The target is a leucine-rich repeat domain superfamily protein from Helianthus annuus.

Target sequence: MKITDWIPKHGPTFLNDCFRLFYISSQLRRLEMTHKFFIGKLISVALMKFPLLEELNLYEITISKEEIETVGRYCPMLKTLKVNKRGYEGSLTRYNEIAIAIGQNLPGIRHLELIGNRMTDVGLRVILGNCHHLETLDLRECFCIDLKGDLGKQCSKQIKYLKLPNDSLEDYPYIYAIESEYDEDDYYYADPYDT

Starting minibinder: MKKSMTIKELEELGNKFIEFQEYVIENGDLEPDIKEEAKEIYKNYKKLRKKLRRKNIFFVDLAASIILFGEAIQENKERKQ

The two are predicted to dock like this:
């Protein structure tokens, strides 16, 4: 059976539902993601279709500099970015690239959650210096910054709702999702092409 | 046209999309590299479907998977022109 035979039989309903899905996507204001399978494509493809997006929440997945640039270009209404990397056992290398990209591409951001971010004072200064509308900043587990001096004073003056690197995460729901999640997909998963 | 979809409607669309992917991979005369990409999109979406039952956050992944699969089909068509 050729694809042209499938489309007359199933296609009108399928295509209509796809149009509804993409219309709903074009109206999407809040996106929450807890996994990332198509690394390098999934977020970029999705973000180009969400021009009204106001909130992006990424739990226990990473975001790249390129993805932040895509968000800044295609999601002009974005006010909230949450990136939680707690439980990730990757490099402890100090890494300012994400913080710099946020400051350069998201100057209108109001609410920023960067739990477990590896930025230094350099990255935080870029965020504070460029994101003049920032109201909420969650820096829990950002252990590469030093808030004892003038930077901490600036942060406290500029930010209404500030969470500090050593503040408790007991209320955060995704603390252990990476290592303790039972995955029933392996039990029920059958792939006819996995040979 | 309805401007919303229920969880049940999204699941039904996902099921139709799985059937469509299986049909195209089997019958679509895909170039070998495009066929492998299509199979990977299909495998990842099926795995994602099972995990999403717990979280109820799957319409964006469905939309992205449809776009990626459609781009692979479109590229295959363009190679044959």
């Amino acid at each position: 059976m050729k694809i042209t035979d499938w489309i007359p039989k199933h296609g009108p309903t399928f295509l209509n539902d796809c149009f509804r899905l993409f219309y709903i996507s074009s109206q999407l204001r809040r996106l929450e993601m807890t996994h990332k399978f198509f690394i390098g494509k999934l977020i970029s493809v999705a973000l180009m279709k969400f021009p009204l997006l106001e909130e992006l929440n990424l739990y226990e997945i990473t975001i790249s500099k390129e993805e932040i640039e895509t968000v800044g270009r295609y999601c002009p209404m974005l006010k909230t970015l949450k990136v939680n990397k707690r439980g990730y056992e990757g490099s402890l290398t100090r890494y300012n690239e994400i913080a710099i990209a946020i400051g350069q591409n998201l100057p209108g951001i109001r609410h920023l959650e960067l739990i477990g971010n590896r930025m230094t004072d350099v990255g935080l200064r870029v965020i504070l210096g460029n994101c003049h509308h920032l109201e909420t900043l969650d820096l829990r587990e950002c252990f590469c910054i030093d808030l004892k001096g003038d930077l901490g004073k600036q942060c406290s003056k500029q930010i209404k709702y500030l969470k500090l690197p050593n503040d408790s995460l007991e209320d955060y729901p995704y603390i252990y999702a990476i290592e303790s999640e039972y995955d029933e997909d392996d039990y029920y998963y059958a792939d006819p092409y996995d040979t | 046209m309805k401007k919303s979809m229920t969880i049940k409607e999204l699941e039904e669309l996902g099921n139709k999309f799985i059937e469509f992917q299986e049909y195209v991979i089997e019958n679509g005369d895909l170039e070998p590299d495009i066929k492998e990409e299509a199979k990977e999109i299909y495998k990842n979406y099926k795995k994602l479907r099972k995990k999403l039952r717990r979280k109820n956050i799957f319409f964006v992944d469905l939309a992205a998977s449809i776009i990626l699969f459609g781009e692979a089909i479109q590229e295959n068509k363009e190679r044959k022109q």

All structures and shifts in binding are computed predictions, untested by measurement.

The first mutant carries E9Q and Y23L. Bottom line: predicted binding is about unchanged. Q9 gives up the salt bridge to target R20, while L23 keeps the tyrosine's contact with target W6 and trades target M1 for K2 and I3. Binder E19 gains a hydrogen bond to target W6, so gains may offset losses. The starting design remains the incumbent, the best so far.

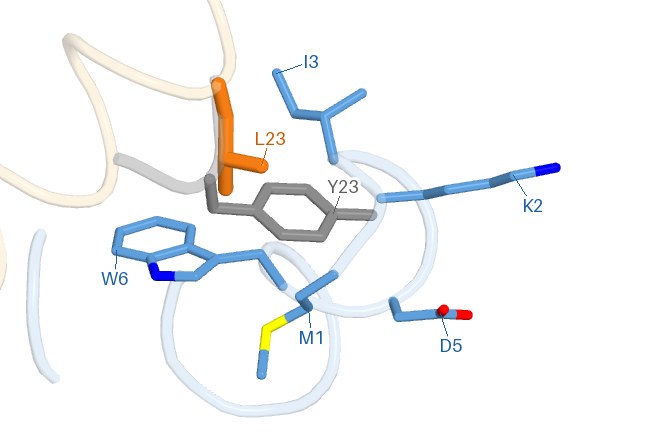
Y23L beside target M1, K2, I3 and W6, with the old side chain gray, the new one orange and target residues blue. Each close-up shows one of several predicted models, with close polar atoms joined by dashes; only those that persist from model to model count as bonds in the text.

Following F58I and A63L, the complex is predicted to be far more stable. In helix 3, A63 touches target L21 and F22; the longer leucine also reaches S25 and F50, and the binder shifts its pose. Position 58 makes no lasting contact either way. Better filling of a hydrophobic patch is the likely reason, though neither change is tested alone. Both carry forward.

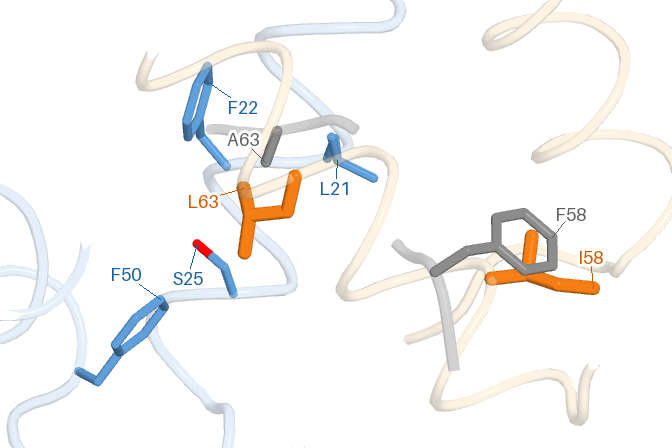
A63L and F58I, with target L21, F22, S25 and F50.

The L13F, R53K mutant is predicted to bind less tightly than the incumbent. F13 keeps the leucine's contacts with target F14, D17 and L21 and adds C18, while position 53 has no steady partner before or after. The contacts do not explain the decline, and both changes are dropped.

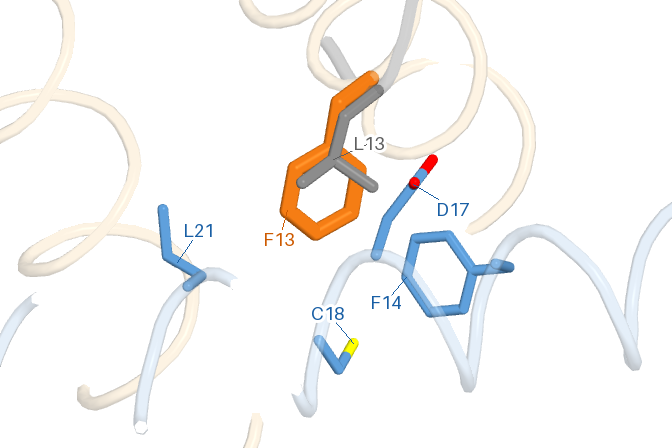
L13F among target F14, D17, C18 and L21.

Bottom line on L52V: computed binding is essentially unaffected. Neither side chain at this loop position holds a contact with the target, which probably explains why shortening it matters little. The incumbent stays.

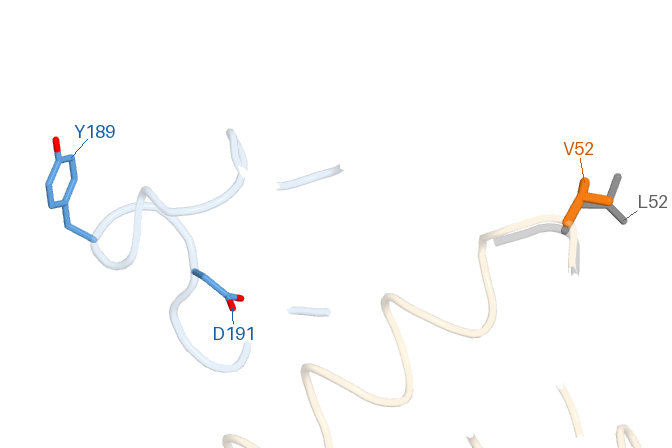
L52V, with target Y189 and D191.

Following G28M and K51E, the modelled complex is far more stable. Loop residue M28 grazes target M1 and I3, where glycine had no steady contact. Position 51 in helix 2 goes from brushing target E179 to brushing F37 and F38. The pose shifts, and binder M5 gains a backbone hydrogen bond to target Y188. With such faint direct contacts, the benefit may come from repositioning, and neither change can claim it alone. This mutant becomes the incumbent.

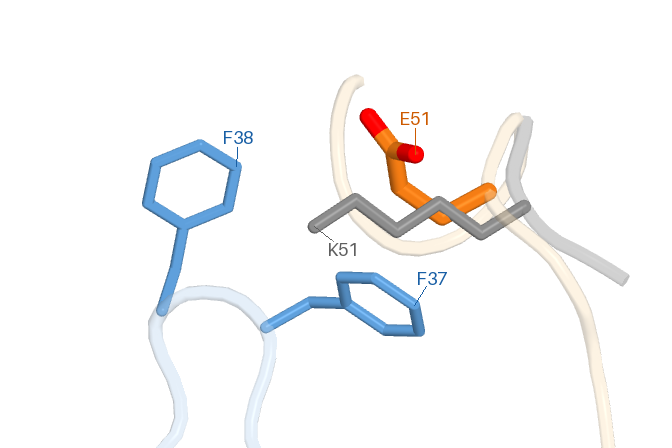
K51E near target F37 and F38, with the old binder laid onto the new pose.

The E19V, N56L mutant is expected to bind far less tightly than the incumbent, and cannot be placed reliably on the target. E19 only skims target W6 and H10, but N56 hydrogen-bonds to target Y188 and the backbone of E32. A leucine side chain cannot make such bonds, a plausible cause, although E19V may contribute. Neither is kept.

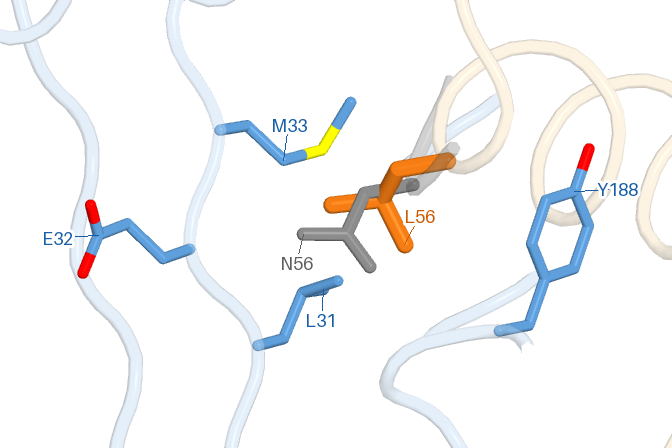
N56L, with target L31, E32, M33 and Y188.

Bottom line on L13H with R54F: much poorer predicted binding, with no dependable pose. In the incumbent, L13 lies against target F14, D17, C18 and L21, and R54 forms a salt bridge with target E179. Histidine brings polarity to a largely hydrophobic patch, and phenylalanine removes the charge. Either could be responsible, and both are discarded.

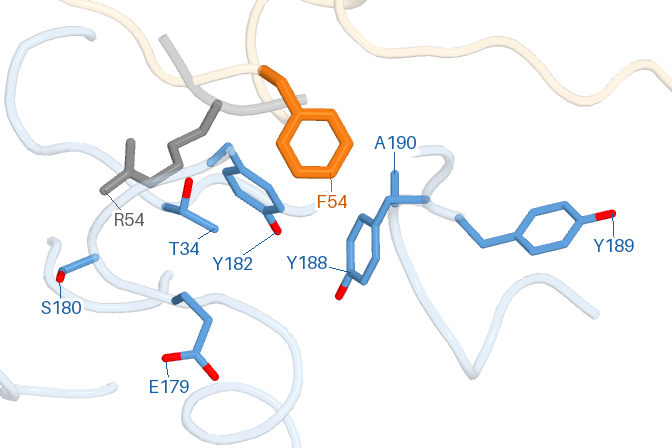
R54F, with target T34, E179, Y182 and Y188.

Following L13F and I67T, the complex is predicted to be about equally stable. F13 touches the same target residues as leucine. In helix 3, the smaller T67 retains target V45 and K49 but loses F22. Neither mutant containing F13 has improved on its incumbent, suggesting that extra bulk offers little there. The incumbent stands.

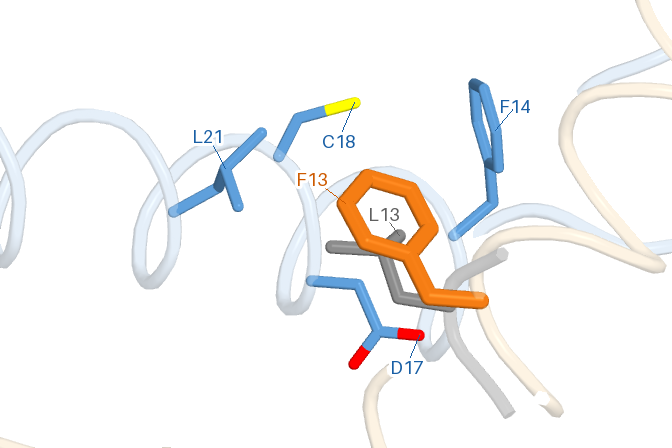
L13F, with target F14, D17, C18 and L21.

The N56D, F59L mutant is computed to bind about as tightly as the incumbent, and is not adopted. D56 loses target Y188 but preserves the hydrogen bond to the target E32 backbone. Set beside N56L, this hints that the bond matters. F59 rests on target L21, I24, S25, F50 and Y188, whereas L59 only grazes L21, S25 and L28, at no evident net cost.

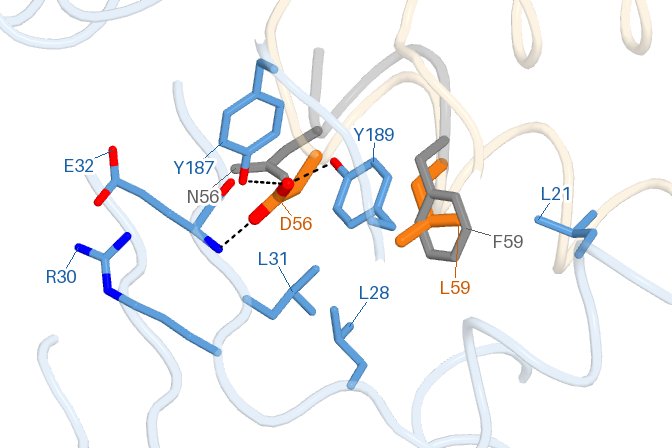
N56D and F59L, with target L21, L28, L31 and E32.

Bottom line on K16D: far poorer predicted binding, and no trustworthy pose. K16 in helix 1 hydrogen-bonds to target T13 and lies along F14. Aspartate is probably too short to do the same, and it would put a negative charge near target D17. This single change shows the position is sensitive, and lysine stays.

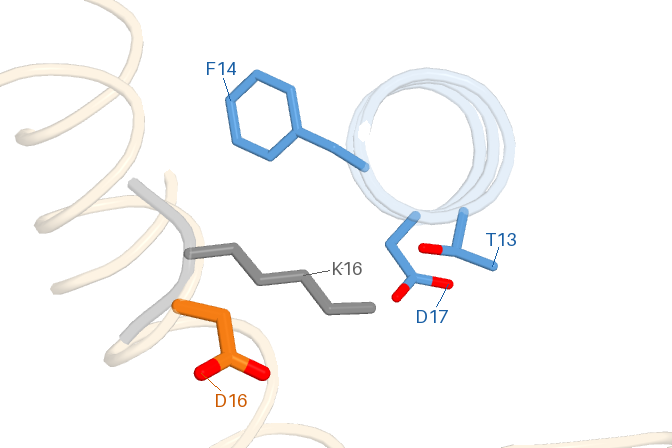
K16D laid onto the earlier design's pose, with target T13, F14 and D17.

Following R53V and S65D, the complex is predicted to be far less stable, and its arrangement is uncertain. R53 only brushes target Y182, and S65 has no steady target contact, so lost contacts explain little. A new charge on helix 3 near the hydrophobic interface may be costly, but the pair does not isolate it. Both are dropped.

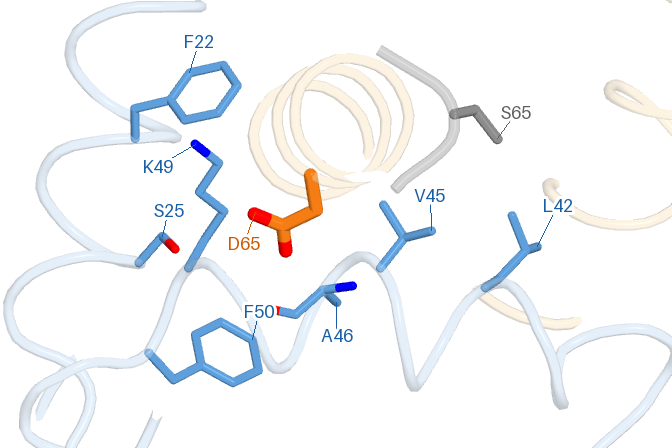
S65D laid onto the earlier design's pose, with target F22, V45, A46, K49 and F50.

The I7Q mutant is predicted to bind far less tightly than the incumbent. I7 in helix 1 nestles against target Y182, E184 and D186, with backbone hydrogen bonds to E184 and D186. Q7 holds none of these, the pose shifts, and neighbouring binder residues lose their grip on the target's tail. The nonpolar side chain may help align the backbones, or support the binder's own fold. Isoleucine stays.

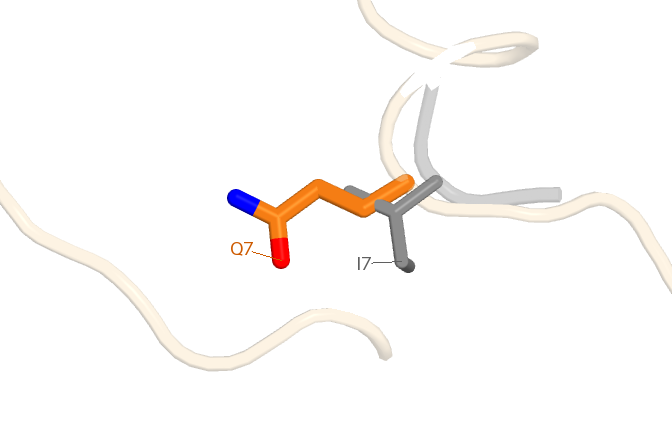
I7Q, with the old binder laid onto the new pose and no target residue close enough to draw.

Bottom line on D61M: improved predicted binding. Aspartate in helix 3 hardly reaches target I39 and L42, whereas methionine settles against both. A flexible, nonpolar chain presumably suits these aliphatic residues better than a carboxylate does. Binder I57 also gains contact with target M33, although binder M5 loses its backbone bond to target Y188. The change carries forward.

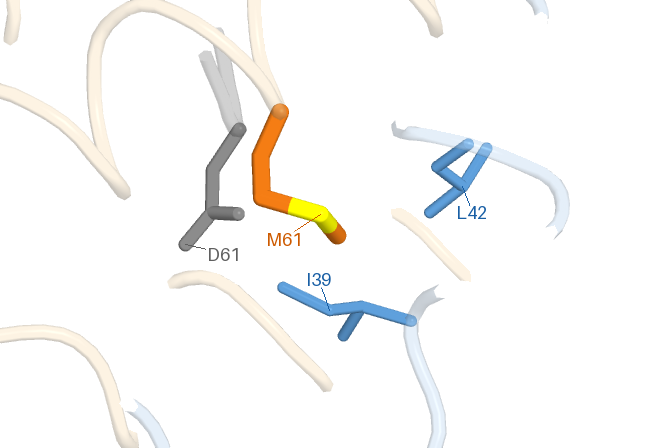
D61M beside target I39 and L42.

Following Y23A and F59I, the modelled complex is less stable. A23 sits against target I3, which tyrosine only skimmed. I59 keeps target L21 and I24 but loses S25 and F50. Since leucine at 59 was tolerated in an earlier pair, losing the ring is an incomplete explanation; isoleucine's branching or Y23A may matter. Neither is kept.

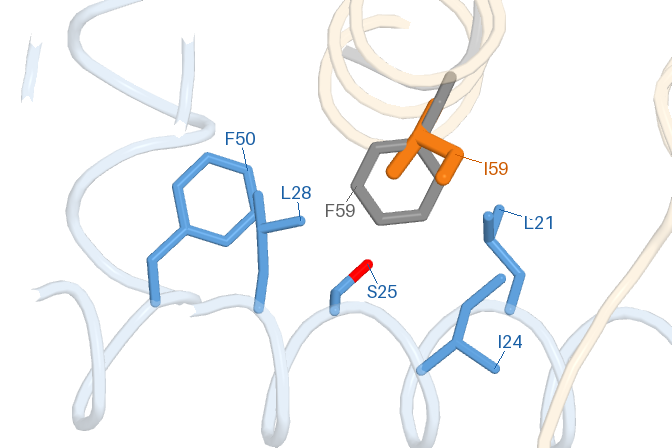
F59I, with target L21, I24, S25 and F50.

The Y23F, I57D mutant is expected to bind about as tightly as the incumbent. F23 spreads over target M1, K2, I3 and W6. Position 57 exchanges packing against target M33 and H35 for hydrogen bonds to T34 and contact with F38. Binder V60 and M61 lose target I43 and I39, respectively, so the trades may cancel. The incumbent stays.

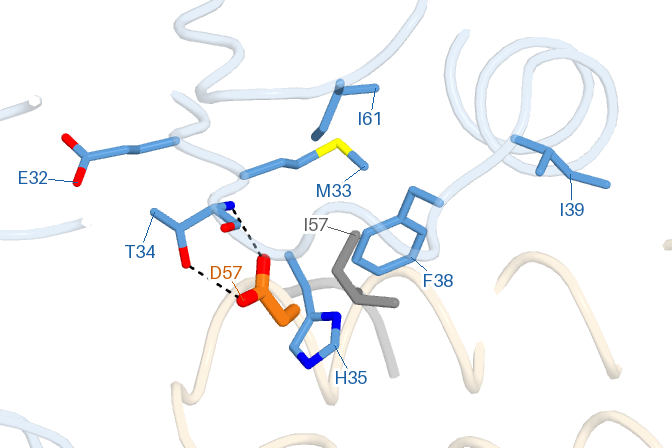
I57D, with target M33, T34, H35 and F38.

Bottom line on L13V with L63W: predicted binding is about the same. The shorter V13 keeps target F14 and D17 but loses L21. W63 retains target L21 and F22 and hydrogen-bonds to S25, while giving up A46 and F50. Both sites seem to tolerate other hydrophobic sizes, though opposing effects could be hidden. Neither change is adopted.

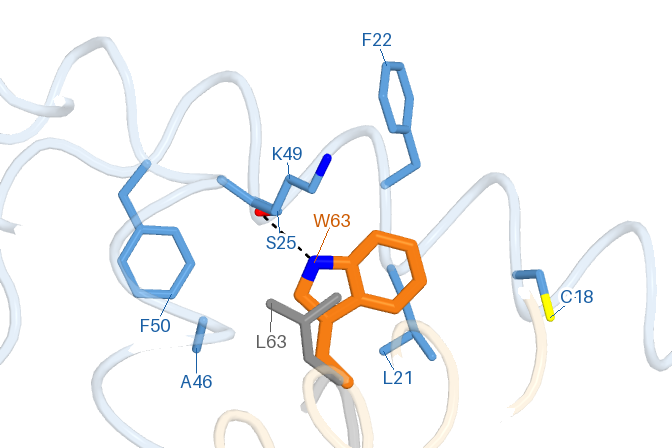
L63W, with target L21, F22, S25, A46 and F50.

The best design overall carries G28M, K51E, F58I, D61M and A63L. Its interface is modelled with confidence, and it is predicted to bind far better than the start.

Final sequence: MKKSMTIKELEELGNKFIEFQEYVIENMDLEPDIKEEAKEIYKNYKKLRKELRRKNIIFVMLLASIILFGEAIQENKERKQ

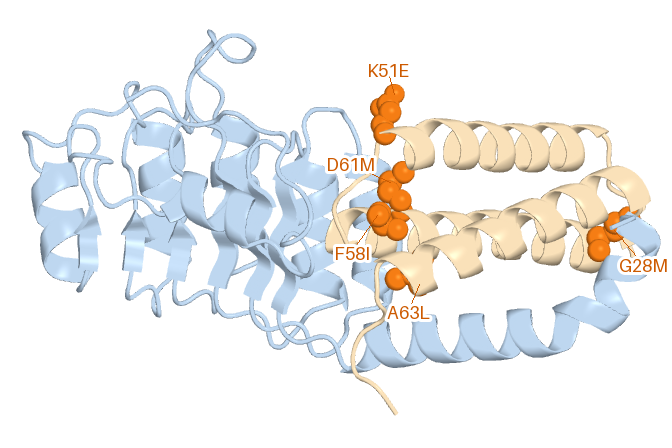
The final complex, target pale blue and binder pale orange, with side chains that differ from the start as orange spheres.

The predictions favor a binder whose helix 3 presents a broad hydrophobic face. Leucine at 63 covers target L21, F22, A46 and F50, methionine at 61 meets target I39 and L42, and binder F59, V60 and I67 extend the surface. Of the retained changes, only D61M is tested alone; A63L comes with F58I, and G28M with K51E.

In helix 1, they favor isoleucine at 7, a modest aliphatic residue at 13, and lysine at 16 beside target T13, F14 and D17. At the edge, position 56 seems to need a side chain that can hydrogen-bond to the target E32 backbone, and arginine at 54 suits the target's acidic tail, pairing with E181 in the final complex.

The clearest things to avoid are aspartate at 16 or 61 and glutamine at 7. Paired changes also cast doubt on histidine at 13, phenylalanine at 54, leucine at 56, isoleucine at 59 and aspartate at 65. Throughout, predicted binding seems to respond more to matching the target's local chemistry than to simply touching more of it.